Interviewer: The target is the stringent starvation protein A homolog from Pseudomonadota: MSLPILYSYWRSSASYRVRIALALKGIAYENHPISLINDEQKSTAYLAQNPQGFVPTFITATGEILTQSIAIIEYLEEIQPHPALLPTKAGKAAHCRAIAQIIACDIHPLNNLRVLKKLTRELCISDTAKNEWYAHWIYQGFTAIEALLPTILTDGPMSMGDTPGYLECFLIPQIYNAKRFNLDLSPYPILTQLYTVALNHSAIQAAHPDKQSDCPPK

The starting nanobody is: QVQLQESGGGLVQAGGSLTLSCAVSGLTFSDYNMGWFRQAPGKEREFVAAIIAVAGPTYYTDSVKGRFTISRDNAKNTVFLQMNSLKPEDTAVYYCAANQGRPGSSLVDPDDYDYWGQGTQVTVSS

Here is the predicted structure of the unmutated complex.
Amino acid sequence: MSLPILYSYWRSSASYRVRIALALKGIAYENHPISLINDEQKSTAYLAQNPQGFVPTFITATGEILTQSIAIIEYLEEIQPHPALLPTKAGKAAHCRAIAQIIACDIHPLNNLRVLKKLTRELCISDTAKNEWYAHWIYQGFTAIEALLPTILTDGPMSMGDTPGYLECFLIPQIYNAKRFNLDLSPYPILTQLYTVALNHSAIQAAHPDKQSDCPPK
Amino acid sequence: QVQLQESGGGLVQAGGSLTLSCAVSGLTFSDYNMGWFRQAPGKEREFVAAIIAVAGPTYYTDSVKGRFTISRDNAKNTVFLQMNSLKPEDTAVYYCAANQGRPGSSLVDPDDYDYWGQGTQVTVSS
Repeated sequence: MSLPILYSYWRSSASYRVRIALALKGIAYENHPISLINDEQKSTAYLAQNPQGFVPTFITATGEILTQSIAIIEYLEEIQPHPALLPTKAGKAAHCRAIAQIIACDIHPLNNLRVLKKLTRELCISDTAKNEWYAHWIYQGFTAIEALLPTILTDGPMSMGDTPGYLECFLIPQIYNAKRFNLDLSPYPILTQLYTVALNHSAIQAAHPDKQSDCPPK
Repeated sequence: QVQLQESGGGLVQAGGSLTLSCAVSGLTFSDYNMGWFRQAPGKEREFVAAIIAVAGPTYYTDSVKGRFTISRDNAKNTVFLQMNSLKPEDTAVYYCAANQGRPGSSLVDPDDYDYWGQGTQVTVSS
């Protein structure tokens, strides 16, 4: 069969999650950029395969069309259990998923560009209020994640010991966004150390937004 | 009112080449994934290749990868299958098909294709 296909945008947090998972699994894929600046996610053909009009969309090696970064990563873990992205102990795996869900359910959906545009353009909040909104949800989530990380980071600096796993697929993109927005992360030393160590891993580097073909020139 | 019309089939010796074309009318061609399927006598219809509407990635069954090339010309509403290094086992009726690409559907499953051509015979002699 042909390589699986990822429709992504270089700076999309949800696309970054899936790129990390693919890299950790060692799964080769064709990356096909979808320009969110040019509204390519709104084309009729794209909306047919992704009715929400979001990136990413993933076409599997067997030709199936999947949407939603959580669903795609869970699919990858199921079809290729090794290398594992989650610990074998069910309780520890549940804790990794809980942190991922804080990001995917409680931070990112409130801070996505489409929400920020609705706040500023239709609800007419100031840029200052928008920046406070953005920071608020990240700080609420990161405060909880910082408190939870010690129970997971028992065998090394990352969720799978010396390697990233499912948790990092979600956390690394969220920290990248927080740093892009110049948020003060000094209250979160455990989370910051995890990020620093993870950025040295070849899978995280390969998935990084700056390495993608649709990243603008420096 | 949707019509898919294949052409370019025929008889060819092993190792030879053929180009199939499929002219499409009655739909917005650029919005559809296009696929080629084939059916040998006594066998089920099987997936050969697909070209996806969004950005044009291509998909091939393993037995044809490296030998066949699918392409499309959206200005002419036409999908092509270039078949090189043909083998006797490539002998079949070749069908073009169109698919809207919904989530949960499969590019390789004929049941997920909405529109079909009449087929064109390809015969590869040894």

Designer: All the structures and binding effects are computed, not measured, and may be mistaken.

Interviewer: Numbering each chain sequentially, does changing binder Asp31 to Ala and Ser106 to Asn weaken or strengthen binding?

Designer: Neither; predicted binding is about steady, so the starting design remains the incumbent, the best so far, on which each mutant builds. In CDR1, Ala31 rests against target Thr44 as aspartate does. In CDR3, Asn106 still meets target Glu64 but loses serine's hydrogen bond to the target's Thr62 backbone. A new backbone bond between binder Gly101 and target Gln49 may compensate.

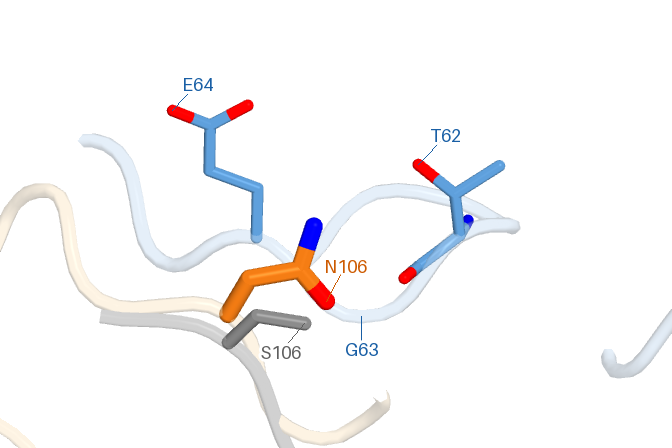
Binder Ser106 to Asn, with the old side chain gray, the new one orange, and target Thr62, Gly63 and Glu64 blue. The close-ups each come from a single predicted structure, whose polar contacts are dashed; only those that persist from model to model count as bonds in the text.

Interviewer: Would Ala55 to Pro with Gly101 to Tyr be expected to raise or lower binding?

Designer: Lower it sharply, most likely. In the incumbent, CDR2's Ala55 only grazes target Tyr7 and His32, and CDR3's Gly101 grazes target Ala48, Gln49 and Ile65. The mutant cannot be placed reliably, so strain from rigid proline or crowding by tyrosine is conjecture.

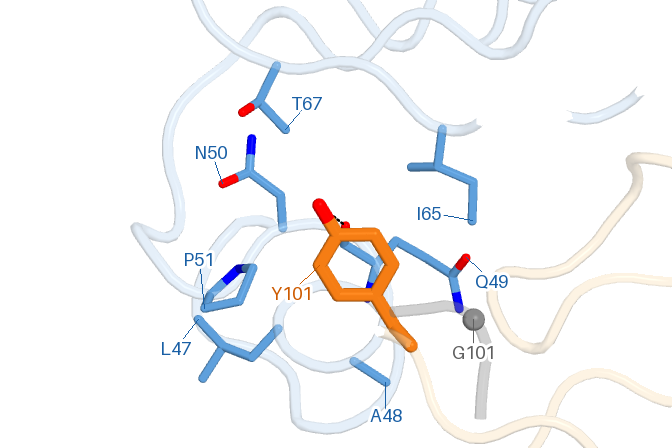
Binder Gly101 to Tyr, with target Ala48, Gln49 and Ile65.

Interviewer: Does Ala55 to Asn with Thr58 to Ile, both in CDR2, compromise binding?

Designer: No, it's a predicted improvement, and this mutant becomes the incumbent. Where alanine hardly reaches the target, Asn55 lies against target His32 and hydrogen-bonds to the backbone of neighbouring Pro33. Position 58 only brushes target Ser2 either way. That suggests the polar amide helps, though neither substitution is tested alone.

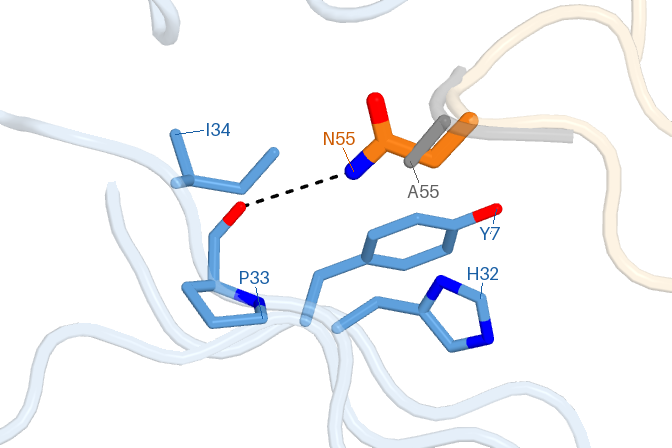
Binder Ala55 to Asn, with target Tyr7, His32, Pro33 and Ile34.

Interviewer: Is the mutant with Ile52 to Val and Ser106 to Thr a stronger binder?

Designer: No, it's predicted to be weaker. In CDR2, Val52 settles against target Ile59, which isoleucine only skims, while Thr106 keeps a hydroxyl and the same contacts with target Thr62 and Glu64. These contacts don't explain the decline.

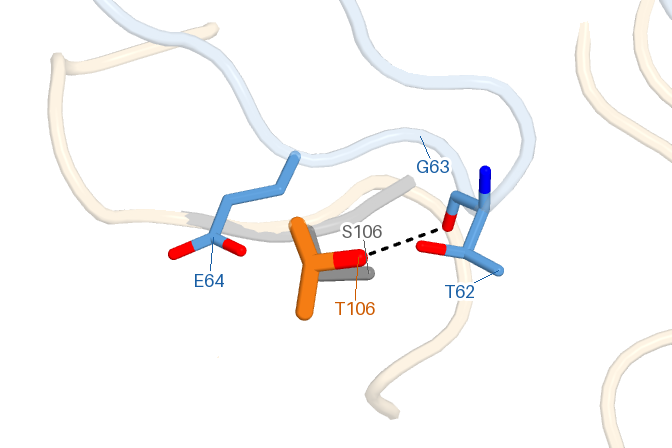
Binder Ser106 to Thr, with target Thr62, Gly63 and Glu64.

Interviewer: How does Tyr59 to Thr with Ser105 to Leu compare with the incumbent in affinity?

Designer: It falls far short in the predictions. CDR2's Tyr59 spreads across target Ser2, Ile5, Ile59, Ala61 and Gly63, and hydrogen-bonds to the target backbone at Ile59 and Thr60. The much shorter threonine retains only the Ser2 contact. In CDR3, Leu105 preserves the backbone bond to target Ile65, so losing the aromatic ring and its bonds seems the likelier cause.

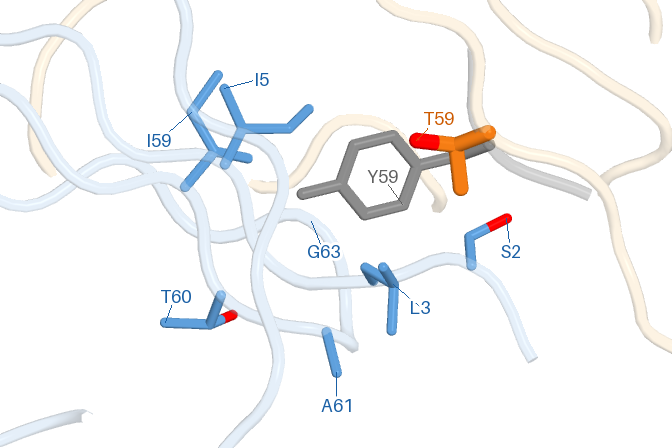
Binder Tyr59 to Thr, with target Ser2, Ile5, Ile59 and Thr60.

Interviewer: Suppose Ile52 to Met and Ser106 to Arg are introduced. What happens to binding?

Designer: It would probably weaken a great deal. Met52 makes firmer contact with target Ile59 than isoleucine does. Arg106 stays against target Glu64 and hydrogen-bonds to target Thr62, though no longer to its backbone. Longer side chains may be awkward here, but the contacts show no clear cause.

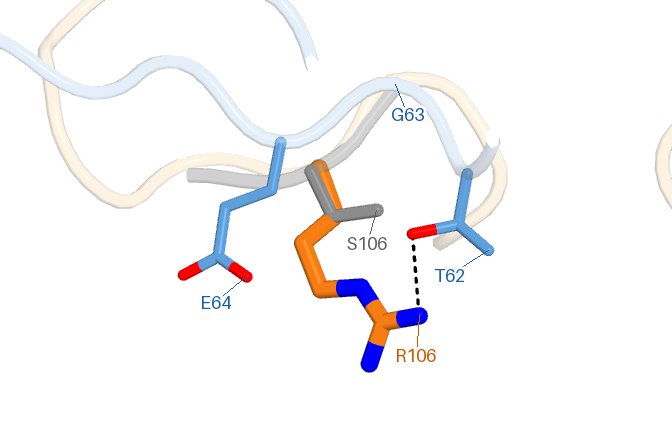
Binder Ser106 to Arg, with target Thr62, Gly63 and Glu64.

Interviewer: Does Arg102 to Ile with Leu107 to Asn, both in CDR3, weaken or strengthen binding?

Designer: It weakens predicted binding. Position 102 remains at the fringe of target Ala48 and Ile65. Asn107 keeps the backbone bond to target Gly63 but loses leucine's packing there, and binder Tyr59 loses contact with target Ala61. A polar amide may cover this spot less well than a hydrophobic side chain.

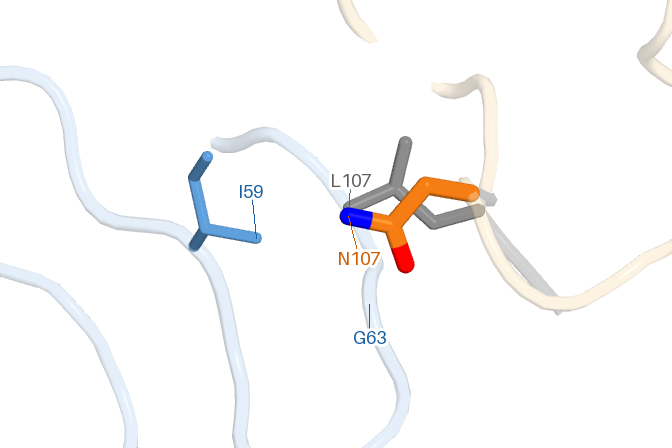
Binder Leu107 to Asn, with target Ile59 and Gly63.

Interviewer: Would Gly104 to Arg with Val108 to Leu, also in CDR3, raise or lower binding?

Designer: Lower it greatly, the predictions say. Gly104 pairs backbone to backbone with target Ile65, a strand residue, whereas Arg104 finds no lasting contact. Leu108 leans on target Thr62 more than valine does, yet the pair still loses. Glycine may permit a loop shape that the pairing needs.

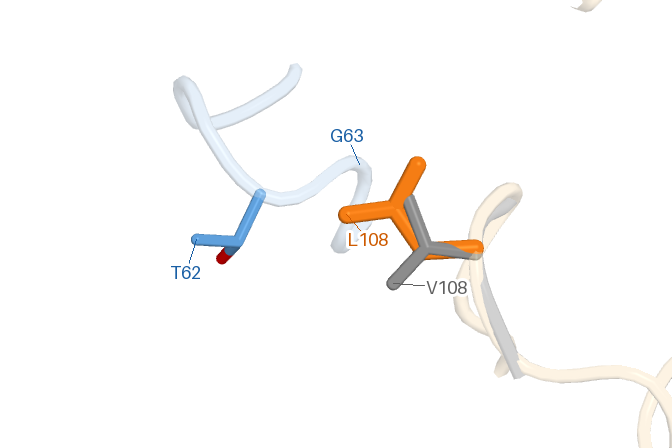
Binder Val108 to Leu, with target Thr62 and Gly63.

Interviewer: Does Ile52 to Tyr with Tyr59 to Leu compromise binding?

Designer: Yes, severely, as modelled, and no dependable bound arrangement emerges. Leucine lacks the hydroxyl that Tyr59 can offer the target backbone, and a ring at 52 might crowd target Ile5, Tyr7, Gln49 and Ile59, which isoleucine just reaches. Either could be responsible.

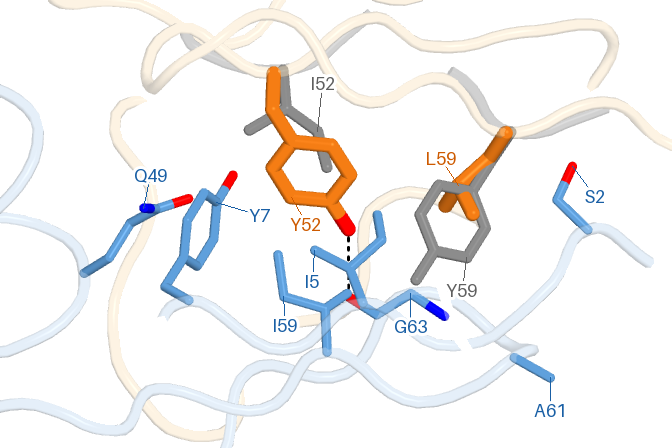
Binder Tyr59 to Leu and Ile52 to Tyr, with target Ser2, Ile5, Tyr7, Gln49 and Ile59.

Interviewer: Is the mutant with Tyr59 to Trp and Gly101 to Pro a stronger binder?

Designer: No, it's computed to be much weaker. Tryptophan covers most of tyrosine's patch but trades the bonds to the target backbone at Ile59 and Thr60 for one at Ala61. Pro101 presses on target Ala48 and Gln49, which glycine only grazes. The shifted bonding or a stiffened CDR3 could outweigh that added contact.

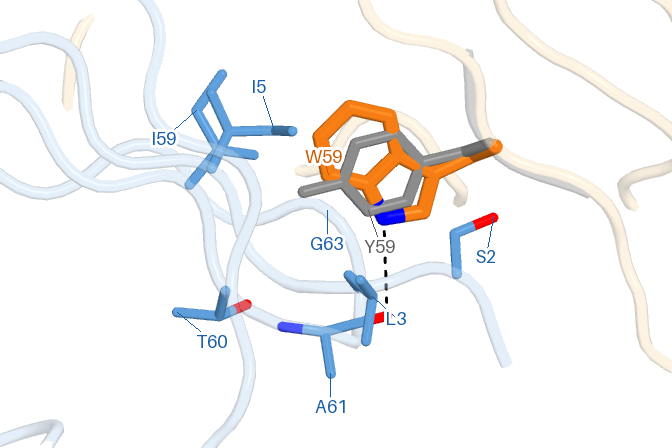
Binder Tyr59 to Trp, with target Ile5, Ile59, Thr60 and Ala61.

Interviewer: How does Val54 to Phe with Leu107 to Tyr compare with the incumbent?

Designer: Its predicted affinity falls far short. CDR2's Val54 nestles among target Tyr7 and the helix residues Ala45, Tyr46 and Gln49. Phenylalanine gives up Gln49 and reaches target Ile34 and Glu40, while Tyr107 adds contacts with target Ile59 and Ile65 and a hydrogen bond to Gln49. However, binder Asn55 loses its hold on target His32 and Pro33, suggesting that the extra bulk displaces CDR2.

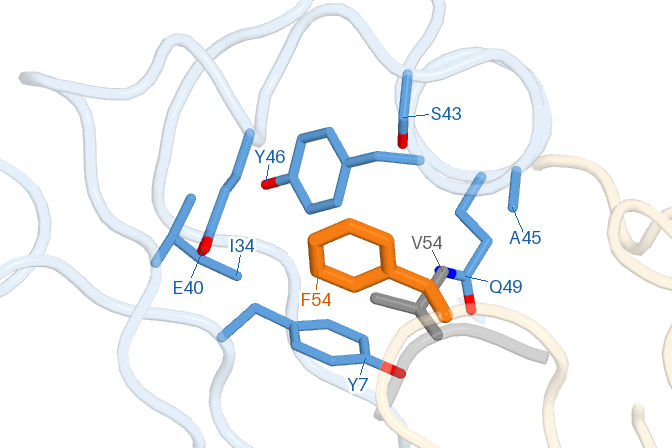
Binder Val54 to Phe, with target Tyr7, Ile34, Glu40, Ala45, Tyr46 and Gln49.

Interviewer: Suppose Asn55 to Ser and Gly56 to Asn go into CDR2. What happens to binding?

Designer: It's expected to improve, making this mutant the incumbent. Ser55 hydrogen-bonds directly to target His32, replacing asparagine's packing there and its bond to target Pro33. Position 56 has no persistent contact before or after, and binder Lys65 loses a bond to the target's Met1 backbone. A small hydroxyl may suit the histidine ring, though Asn56 could contribute through loop shape.

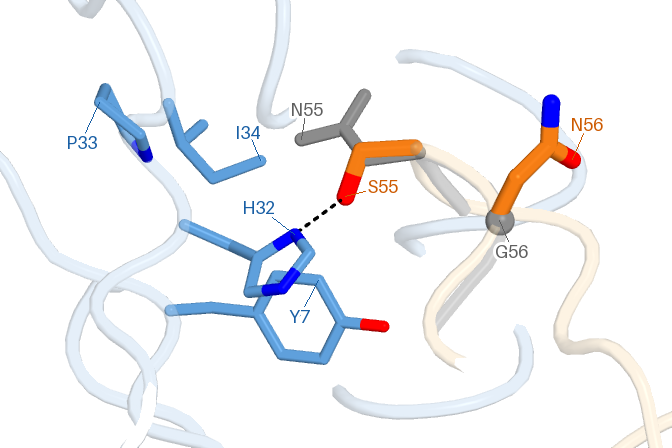
Binder Asn55 to Ser and Gly56 to Asn, with target Tyr7, His32, Pro33 and Ile34.

Interviewer: Does Asp31 to Glu with Gly101 to Lys weaken or strengthen binding?

Designer: It weakens predicted binding greatly. Glu31 still meets target Thr44, and Lys101, like glycine, merely skirts target Ala48, Gln49 and Ile65, so the contacts offer no explanation. Mutants with tyrosine, proline or lysine at 101 all fare badly, hinting that glycine's backbone freedom matters.

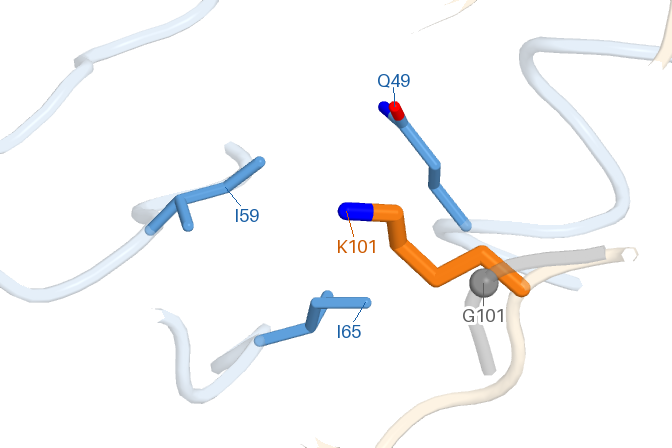
Binder Gly101 to Lys, with target Gln49, Ile59 and Ile65.

Interviewer: Would Ala53 to Leu with Arg102 to Lys be expected to raise or lower binding?

Designer: Lower it substantially, most likely. CDR2's Leu53 bears on target Ala45, which alanine scarcely meets, while Lys102 stays as peripheral as arginine. Binder Ile52 and Lys65 gain contacts with target Ile59 and Met1 respectively, but binder Asp31 leaves target Thr44. The larger leucine may shift how the binder sits against that helix.

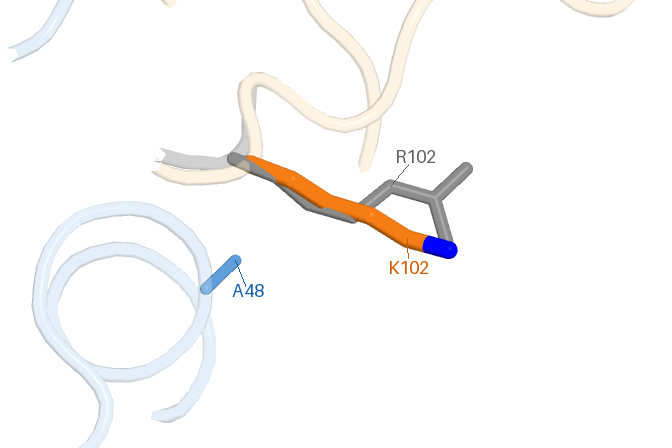
Binder Arg102 to Lys, with target Ala48.

Interviewer: Does Ser55 to Thr with Pro57 to His compromise binding?

Designer: Yes, badly, according to the predictions. In the incumbent, Ser55 bonds to target His32, and CDR2's Pro57 lies against target Ile5 and His32. The mutant's placement is too uncertain to read contacts from, but both replacements add bulk near that histidine, and losing proline may loosen the loop.

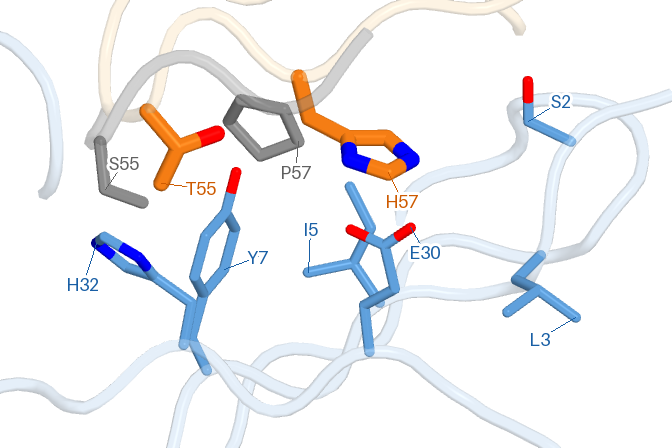
Binder Pro57 to His and Ser55 to Thr, with target Ile5, Tyr7, Glu30 and His32.

Interviewer: Is the mutant with Pro57 to Val and Ser106 to Val a stronger binder?

Designer: No, it's predicted to be far weaker, with no trustworthy complex. Valine at 57 is hydrophobic but lacks the ring that fits against target Ile5 and His32; at 106 it has no hydroxyl for the target's Thr62 backbone. Since the Asn106 mutant tolerates losing that bond, I suspect the proline more, without proof.

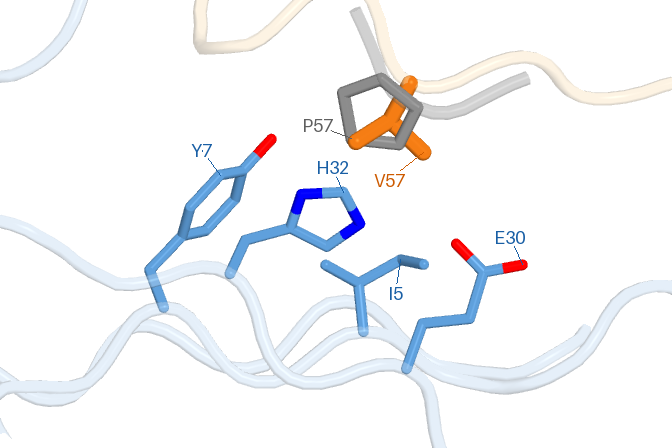
Binder Pro57 to Val, with target Ile5, Tyr7, Glu30 and His32.

Interviewer: Which design comes out best overall?

Designer: The one carrying Ala55 to Ser, Gly56 to Asn and Thr58 to Ile, predicted to bind far better than the start, with a confidently modelled interface: QVQLQESGGGLVQAGGSLTLSCAVSGLTFSDYNMGWFRQAPGKEREFVAAIIAVSNPIYYTDSVKGRFTISRDNAKNTVFLQMNSLKPEDTAVYYCAANQGRPGSSLVDPDDYDYWGQGTQVTVSS

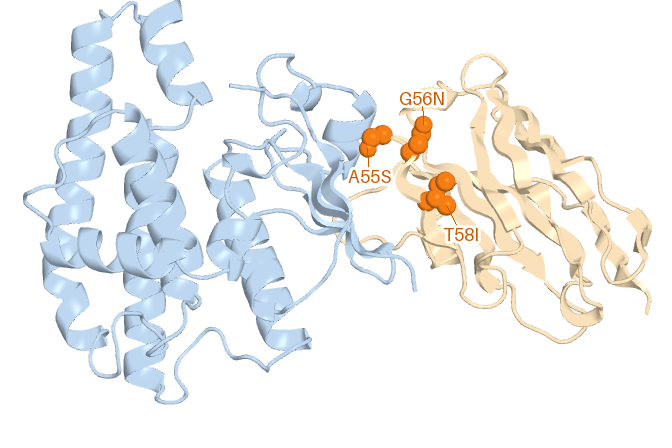
The whole final complex, with the target pale blue, the binder pale orange, and side chains that differ from the start as orange spheres.

Interviewer: What does this target want from a binder?

Designer: The predictions favor a closely fitted CDR2: compact, hydrophobic Val54 between target Tyr7 and the helix, a small polar residue at 55 for target His32, Pro57 against target Ile5 and His32, and Tyr59 supplying both a broad ring and hydrogen bonds to the target backbone. In the binder framework, Tyr60 and Asp62 hold target Ser2 and Met1.

In CDR3, they favor backbone pairing, from Gly104 and Ser105 to target Ile65 and from Leu107 to target Gly63, with binder Pro103 against target Gln49 and Pro51. That argues for keeping glycine at binder positions 101 and 104, a small polar side chain at 106 and leucine at 107.

They disfavor replacing binder Pro57 or Tyr59, or adding bulk at 52 through 54, even when it brings new contacts. Because the substitutions come in pairs, each preference for a single position remains an inference.